User: The target is a beta-lactamase-related domain-containing protein from Mycobacteriaceae: MPGDPTATVWASTFVPAKSPIPGYGQDGYSVAWVDTPDGRLQVLVLGPRPEPGTVGRVVEKTLGDIATVVFEGDPT

The starting binder is a nanobody: QVQLQESGGGLEQAGDSLRLSCAASGLTYKVYYMGWFRQAPGKEREFVAYIRTSDGSTYYTNSVKGRFTISRDNAKNTVYLQMNSLKPEDTAVYYCARSLNEYPGGHDPLFNYWGQGTQVTVSS

Backbone model:
């Protein structure tokens, strides 16, 4: 069930509004469309807004009490 | 590669019934919601129905309540939309979608993955 596939950012945007998830994105949050072996996914971003071509992973996280998938860029 | 494959679309007369299916393969992540959206020519895509996979709870847009039923076959990893009492206003491309987040309760789920759509046309 938990997955850790490589993902590459196709596009991203920043939403300058409080997210509905407590403790996440309260001053704004990013959404990315990322290419994975499972196809292109629209996901929330953990960390700064990624540029197109950024490599990372789509991982399952619990944000507050919310289970979701997020894009997380690879460590630099 | 994961694919969402819609099927069952077609041309129907008003008052008829039609059942749409959406099968998925190669899925890596837990799916918390499965749903149907539709887009009529010249209009924005609109929510139709979704089902919460954990307990089978269903949610419908007002215009389809009492006529449409969403259901899931866990064994086949398939979701269905039974459309009864069809109206010309139901004419649209119907898209299957999946949500990979459990939240939000009382808030529409974020749908992360989409099928390519199946055409439903209802004549008067």
């Amino acid at each position: 069930m938990p997955g850790d596939p490589t993902a590459t950012v196709w596009a991203s945007t920043f939403v300058p509004a409080k997210s509905p998830i407590p403790g996440y994105g309260q001053d704004g949050y990013s959404v990315a469309w990322v290419d994975t072996p499972d196809g292109r996914l629209q996901v929330l971003v953990l960390g700064p807004r990624p540029e197109p071509g950024t490599v990372g992973r789509v991982v399952e996280k619990t944000l507050g009490d919310i289970a979701t998938v997020v894009f997380e860029g690879d460590p630099t | 590669q994961v694919q969402l494959q819609e099927s069952g679309g077609g041309l129907e007369q008003a008052g008829d019934s039609l059942r749409l299916s959406c099968a998925a393969s190669g899925l890596t992540y837990k799916v918390y919601y499965m749903g149907w959206f539709r887009q009529a020519p010249g209009k924005e895509r609109e929510f139709v129905a979704y089902i919460r996979t954990s307990d089978g709870s269903t949610y419908y847009t007002n215009s389809v309540k009492g006529r449409f039923t969403i259901s899931r076959d866990n064994a086949k990893n398939t979701v269905y939309l039974q459309m009864n009492s069809l109206k010309p206003e139901d004419t649209a491309v119907y898209y299957c979608a999946r949500s990979l987040n459990e939240y939000p309760g009382g808030h529409d789920p974020l749908f992360n993955y989409w099928g390519q759509g199946t055409q439903v046309t209802v004549s008067s």

Where is the site?

Expert: It spans target strand residues Tyr29, Val31, Trp33, Arg40 to Leu44, Thr68 and Val69, and loop residues Met1, Pro2, Pro20, Ile21 and Thr36 to Gly39. Numbering is sequential along each chain, with no antibody scheme. Structures and outcomes alike are computed, without lab measurement.

User: Is the candidate with phenylalanine 111 to tryptophan, in CDR3, a stronger or weaker binder than the start?

Expert: Neither, it is predicted to be about on par. Neither nanobody is placed reliably on the target, so the larger ring has no contacts to judge. The start remains the current lead.

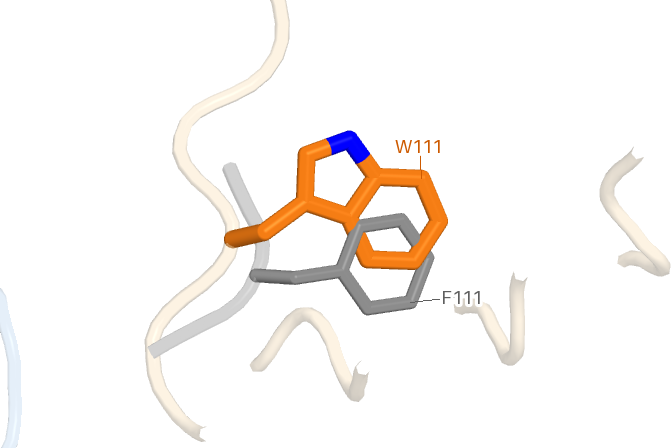
Phenylalanine 111 to tryptophan, with the old side chain gray and the new orange; target residues, blue in close-ups, are too distant to appear. The close-ups each come from a single predicted structure, whose polar contacts are dashed; the text follows the consensus of the predictions, so the two can differ.

User: Say what threonine 28 to tyrosine, in CDR1, does to the interaction.

Expert: Nothing notable in the prediction. Trading a small polar side chain for an aromatic one leaves the pose uncertain, and the mutation is dropped.

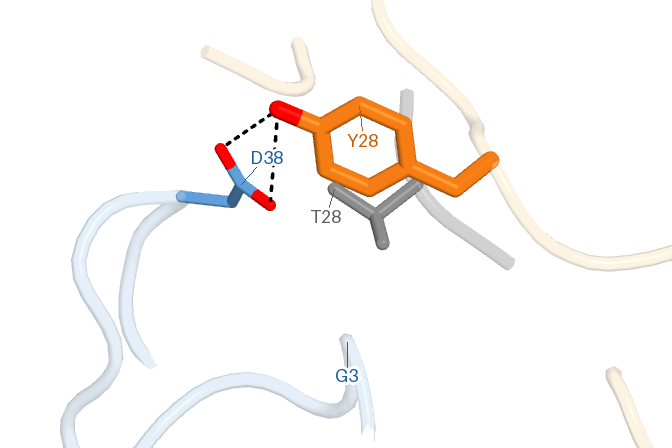
Threonine 28 to tyrosine, with target Gly3 and Asp38.

User: Would asparagine 112 to alanine, in CDR3, leave the nanobody binding any differently?

Expert: Yes, more weakly, as modelled, so Asn112 stays. Losing the amide might cost hydrogen bonds, but neither pose is dependable enough to tell.

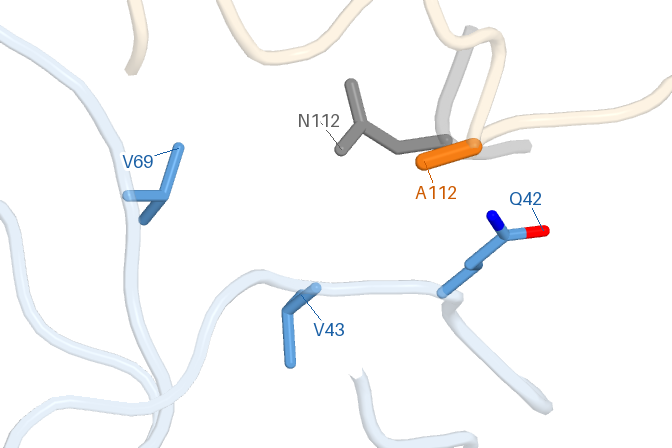
Asparagine 112 to alanine, with target Gln42, Val43 and Val69.

User: Does tyrosine 29 to aspartate, in the binder's CDR1, make it stronger or weaker?

Expert: Weaker, by prediction, and it is discarded. A short acid replaces a broad ring, with no trustworthy contacts to explain the loss.

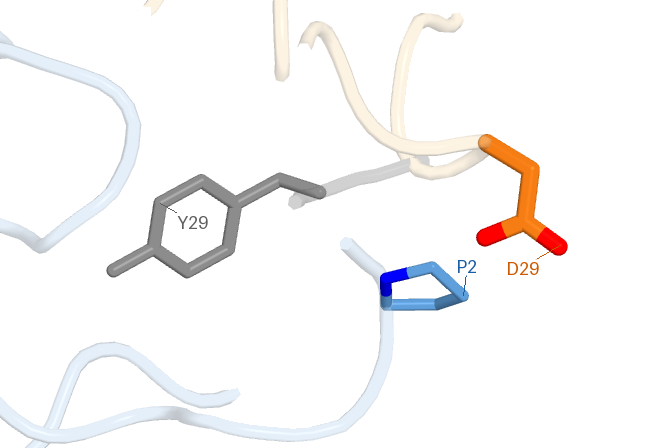
Tyrosine 29 to aspartate, with target Pro2 and the old binder overlaid on the new pose.

User: What does tyrosine 29 to proline do to the interaction?

Expert: It loosens the modelled interaction and is not kept. Proline may constrain the loop, though the placement remains unresolved.

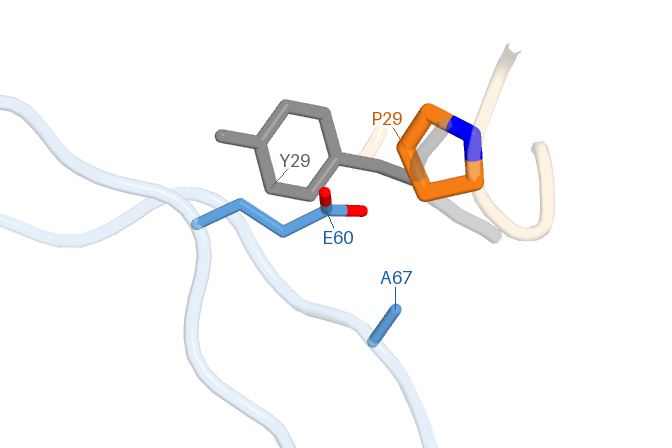
Tyrosine 29 to proline, with target Glu60 and Ala67 and the binders superimposed.

User: Would tyrosine 29 to valine change the binding?

Expert: Yes, weaker binding is expected, so tyrosine stays. The pose is unclear, but a small, branched hydrophobe seems a poor substitute for the ring.

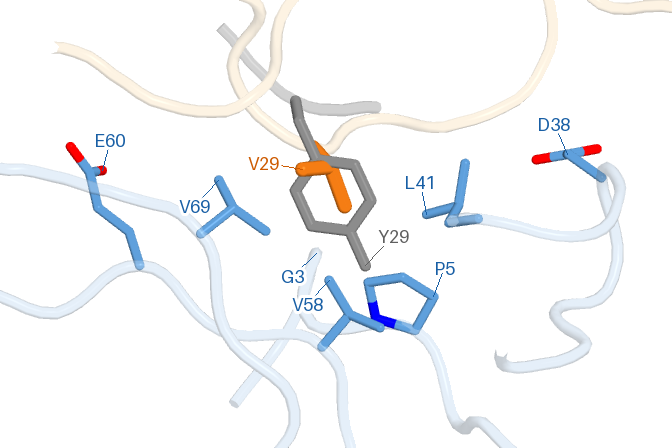
Tyrosine 29 to valine, with target residues including Pro5, Leu41 and Val58.

User: Is the tyrosine 29 to serine candidate stronger or weaker than the current lead?

Expert: Weaker, as computed, and it is set aside. Keeping a hydroxyl is apparently not enough, although there is no settled pose to inspect.

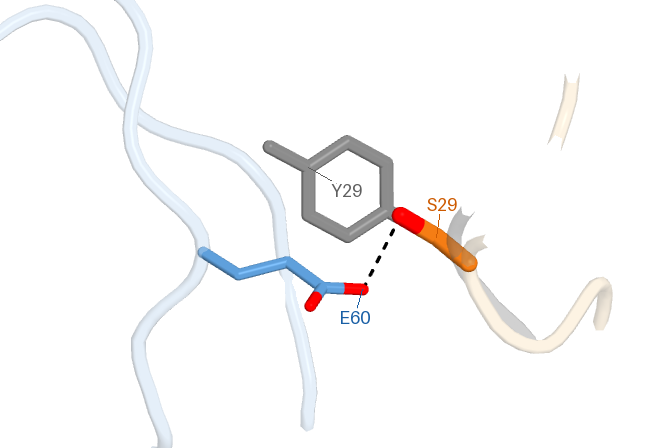
Tyrosine 29 to serine, with target Glu60 and the binders superimposed.

User: Say what asparagine 101 to lysine and tyrosine 113 to aspartate do together.

Expert: They loosen the predicted interaction, and both are dropped. Each adds a charge to CDR3, but their effects cannot be separated and their contacts are unknown.

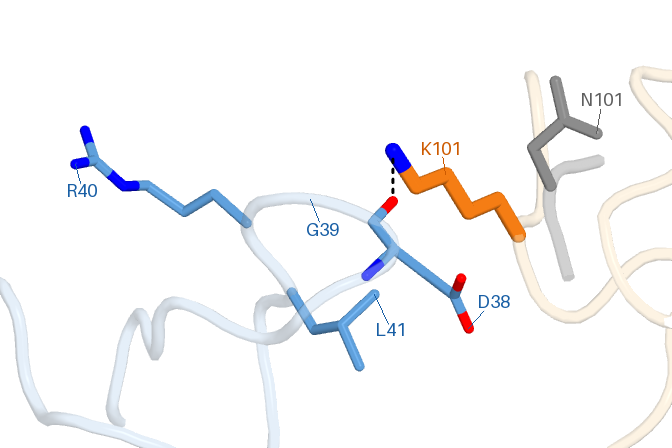
Asparagine 101 to lysine, with target Asp38 through Leu41 and the binders superimposed.

User: Would tyrosine 113 to proline alone make a difference?

Expert: No, essentially none is predicted. With the nanobody still lacking a clear placement, this says little about the ring's role. The start remains the current lead.

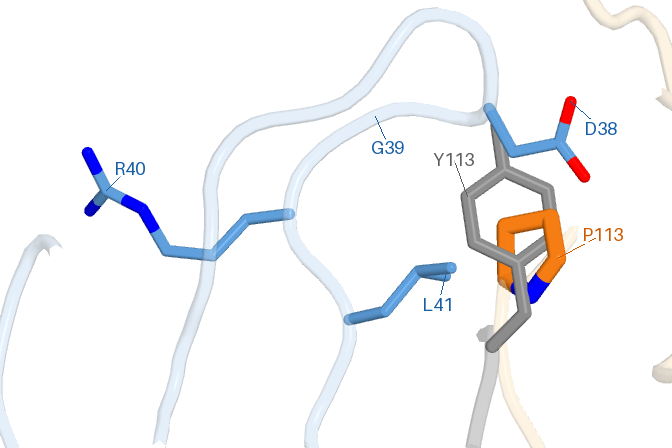
Tyrosine 113 to proline, with target Asp38 through Leu41.

User: Is the binder stronger or weaker with tyrosine 29 to leucine?

Expert: Weaker in the prediction, so it is passed over. Even a larger aliphatic side chain seems not to replace the ring, and the pose is again uncertain.

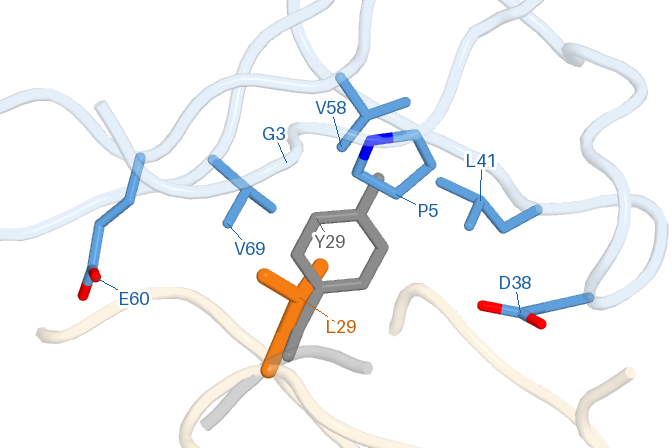
Tyrosine 29 to leucine, with target residues including Pro5, Val58 and Val69.

User: What does methionine 34 to glutamate, in CDR1, do to the interaction?

Expert: It greatly tightens the predicted interaction, and this candidate becomes the current lead. The nanobody now has a well-defined pose, yet Glu34 makes no lasting target contact, so contacts do not explain the gain. This position usually faces into the fold, so an acid there might act by rearranging the loops.

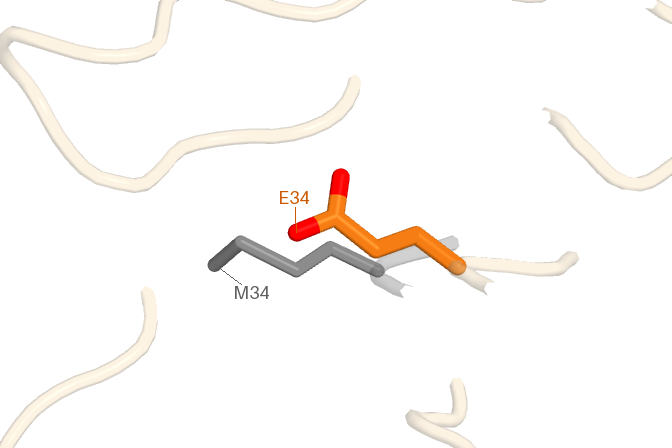
Methionine 34 to glutamate, with no target residue near enough to draw.

User: Would adding leucine 100 to threonine, in CDR3, alter the binding?

Expert: Yes, it is predicted to be far weaker. Leu100 rests against target Val69, whereas with threonine the pose becomes unreliable. The shorter, more polar side chain probably gives up a hydrophobic anchor. Leucine stays.

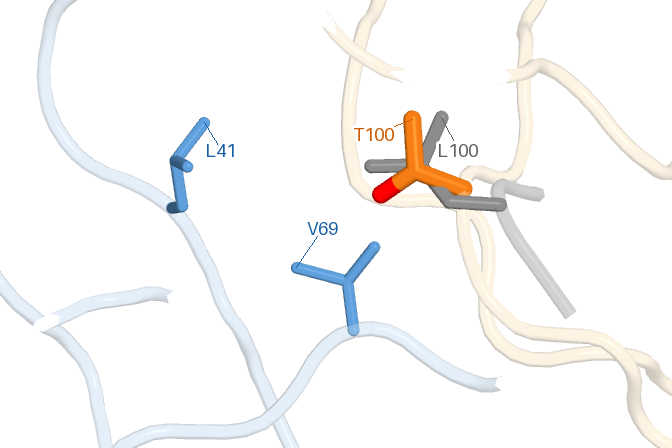
Leucine 100 to threonine, with target Leu41 and Val69.

User: Is a candidate with threonine 53 to valine and tyrosine 103 to isoleucine stronger or weaker?

Expert: Stronger, as modelled, and both join the current lead. Position 53, in CDR2, has no persistent target contact either way. In CDR3, Tyr103 lies against target Ile66, while Ile103 meets both Ile21 and Ile66. Binder His107 also gains contact with target Pro20. An aliphatic side chain may fit this nonpolar patch better, but neither mutation can be credited alone.

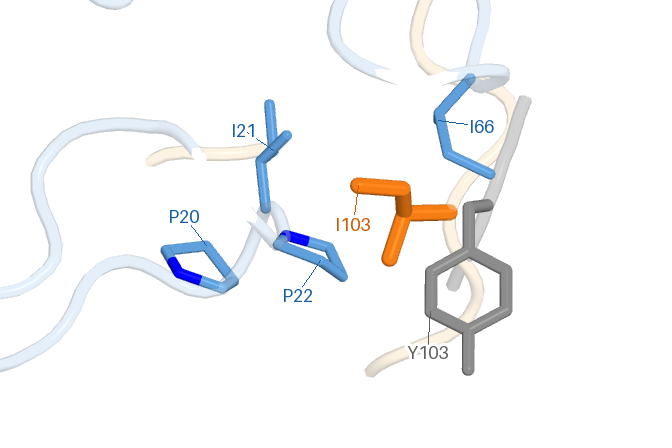
Tyrosine 103 to isoleucine, with target Pro20, Ile21, Pro22 and Ile66.

User: Say what asparagine 112 to tyrosine does.

Expert: It sharply loosens the computed interaction and is rejected. Asn112 hydrogen-bonds to the backbone of target Gln42 through both its own backbone and its side chain. With tyrosine, the defined pose is lost. Since alanine also fares worse in the starting design, the compact amide probably matters for pairing with this strand.

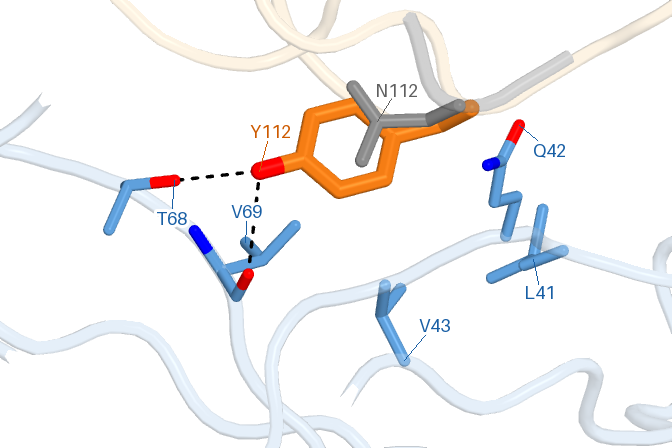
Asparagine 112 to tyrosine, with target residues including Leu41, Gln42 and Val43.

User: Would phenylalanine 111 to tryptophan make the current lead bind any differently?

Expert: Yes, more strongly by prediction, and it is kept. Phe111 only grazes target Gln42, while Trp111 hydrogen-bonds to it through the binder backbone. Binder Asn101 loses its hydrogen bond to target Thr68. The larger ring may help by positioning the loop, and its neutral result in the starting design suggests that this depends on the other mutations.

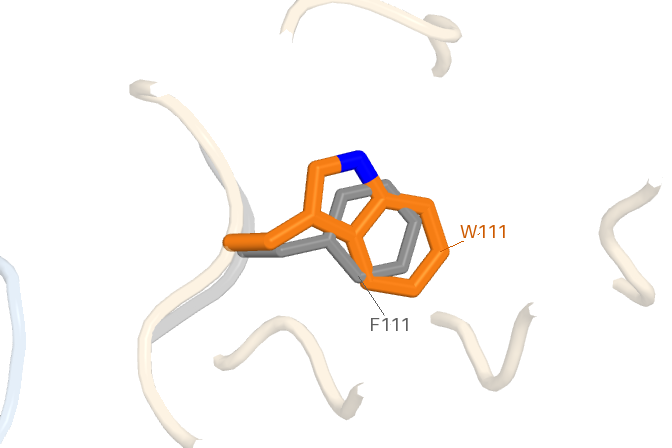
Phenylalanine 111 to tryptophan, with no target residue close enough to show.

User: Is the binder stronger or weaker with tyrosine 29 to phenylalanine?

Expert: Neither, its predicted binding is about level, so the current lead stands. Without the hydroxyl, the ring trades target Pro2 for Pro5 and Val58, while binder Ile103 loses target Ile21. These changes may cancel.

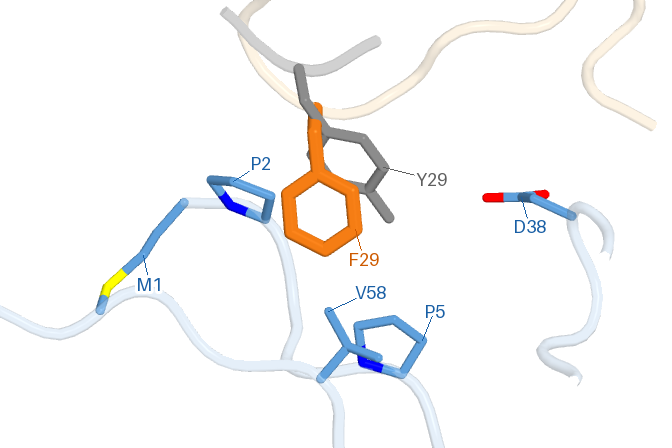
Tyrosine 29 to phenylalanine, with target residues including Pro2, Pro5 and Val58.

User: What does tyrosine 29 to glutamate do to the interaction?

Expert: It tightens the modelled interaction and is carried forward. Glu29 keeps tyrosine's contact with target Pro2 and adds Met1, despite sitting near the like charge of target Asp38. Binder Asn101 and Pro109 gain packing against target Val69 and Tyr29 respectively, while binder Glu102 loses its hydrogen bonds and packing with target Ala67. The benefit may come from this wider shift. Aspartate and the other weaker substitutions appear only in the starting background, so they are not direct comparisons.

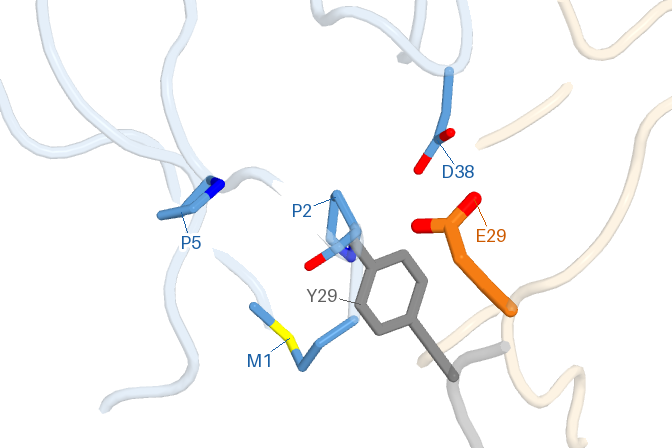
Tyrosine 29 to glutamate, with target Met1, Pro2, Pro5 and Asp38.

User: Which design is best overall?

Expert: The one carrying Glu29, Glu34, Val53, Ile103 and Trp111. It has a confidently modelled interface and far stronger predicted binding than the start.

Its sequence is: QVQLQESGGGLEQAGDSLRLSCAASGLTEKVYYEGWFRQAPGKEREFVAYIRVSDGSTYYTNSVKGRFTISRDNAKNTVYLQMNSLKPEDTAVYYCARSLNEIPGGHDPLWNYWGQGTQVTVSS

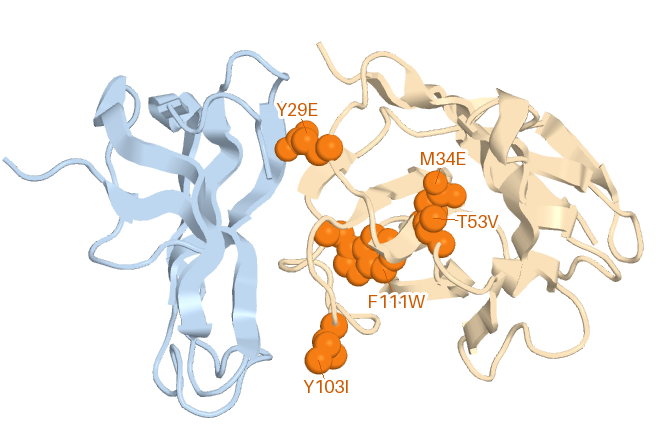
The final complex, with the target pale blue, the binder pale orange and the mutated side chains as orange spheres.

User: What does this target want from a binder?

Expert: The predictions favor a CDR3 that hydrogen-bonds to target Gln42, through Asp108, the Trp111 backbone and especially Asn112, whose small amide seems hard to replace. Largely nonpolar packing surrounds those bonds. Binder His107 and Leu110 meet target Pro20, with Leu110 also reaching Leu44. Binder Pro109 meets target Tyr29, Tyr113 lies along target Arg40 and Leu41, and framework Trp114 meets target Trp33. Binder Asn101 engages target Thr68 and Val69, while Gln1 and Val2 hydrogen-bond to the target backbone from Pro37 to Gly39.

In the binder, they also favor leucine at 100, the Val53 and Ile103 pair, and glutamate at 34, whose large effect appears indirect. With those present, tryptophan at 111 and then glutamate at 29 help. They argue against threonine at 100, alanine or tyrosine at 112 and, in the starting background, Lys101 with Asp113, or aspartate, proline, valine, serine or leucine at 29.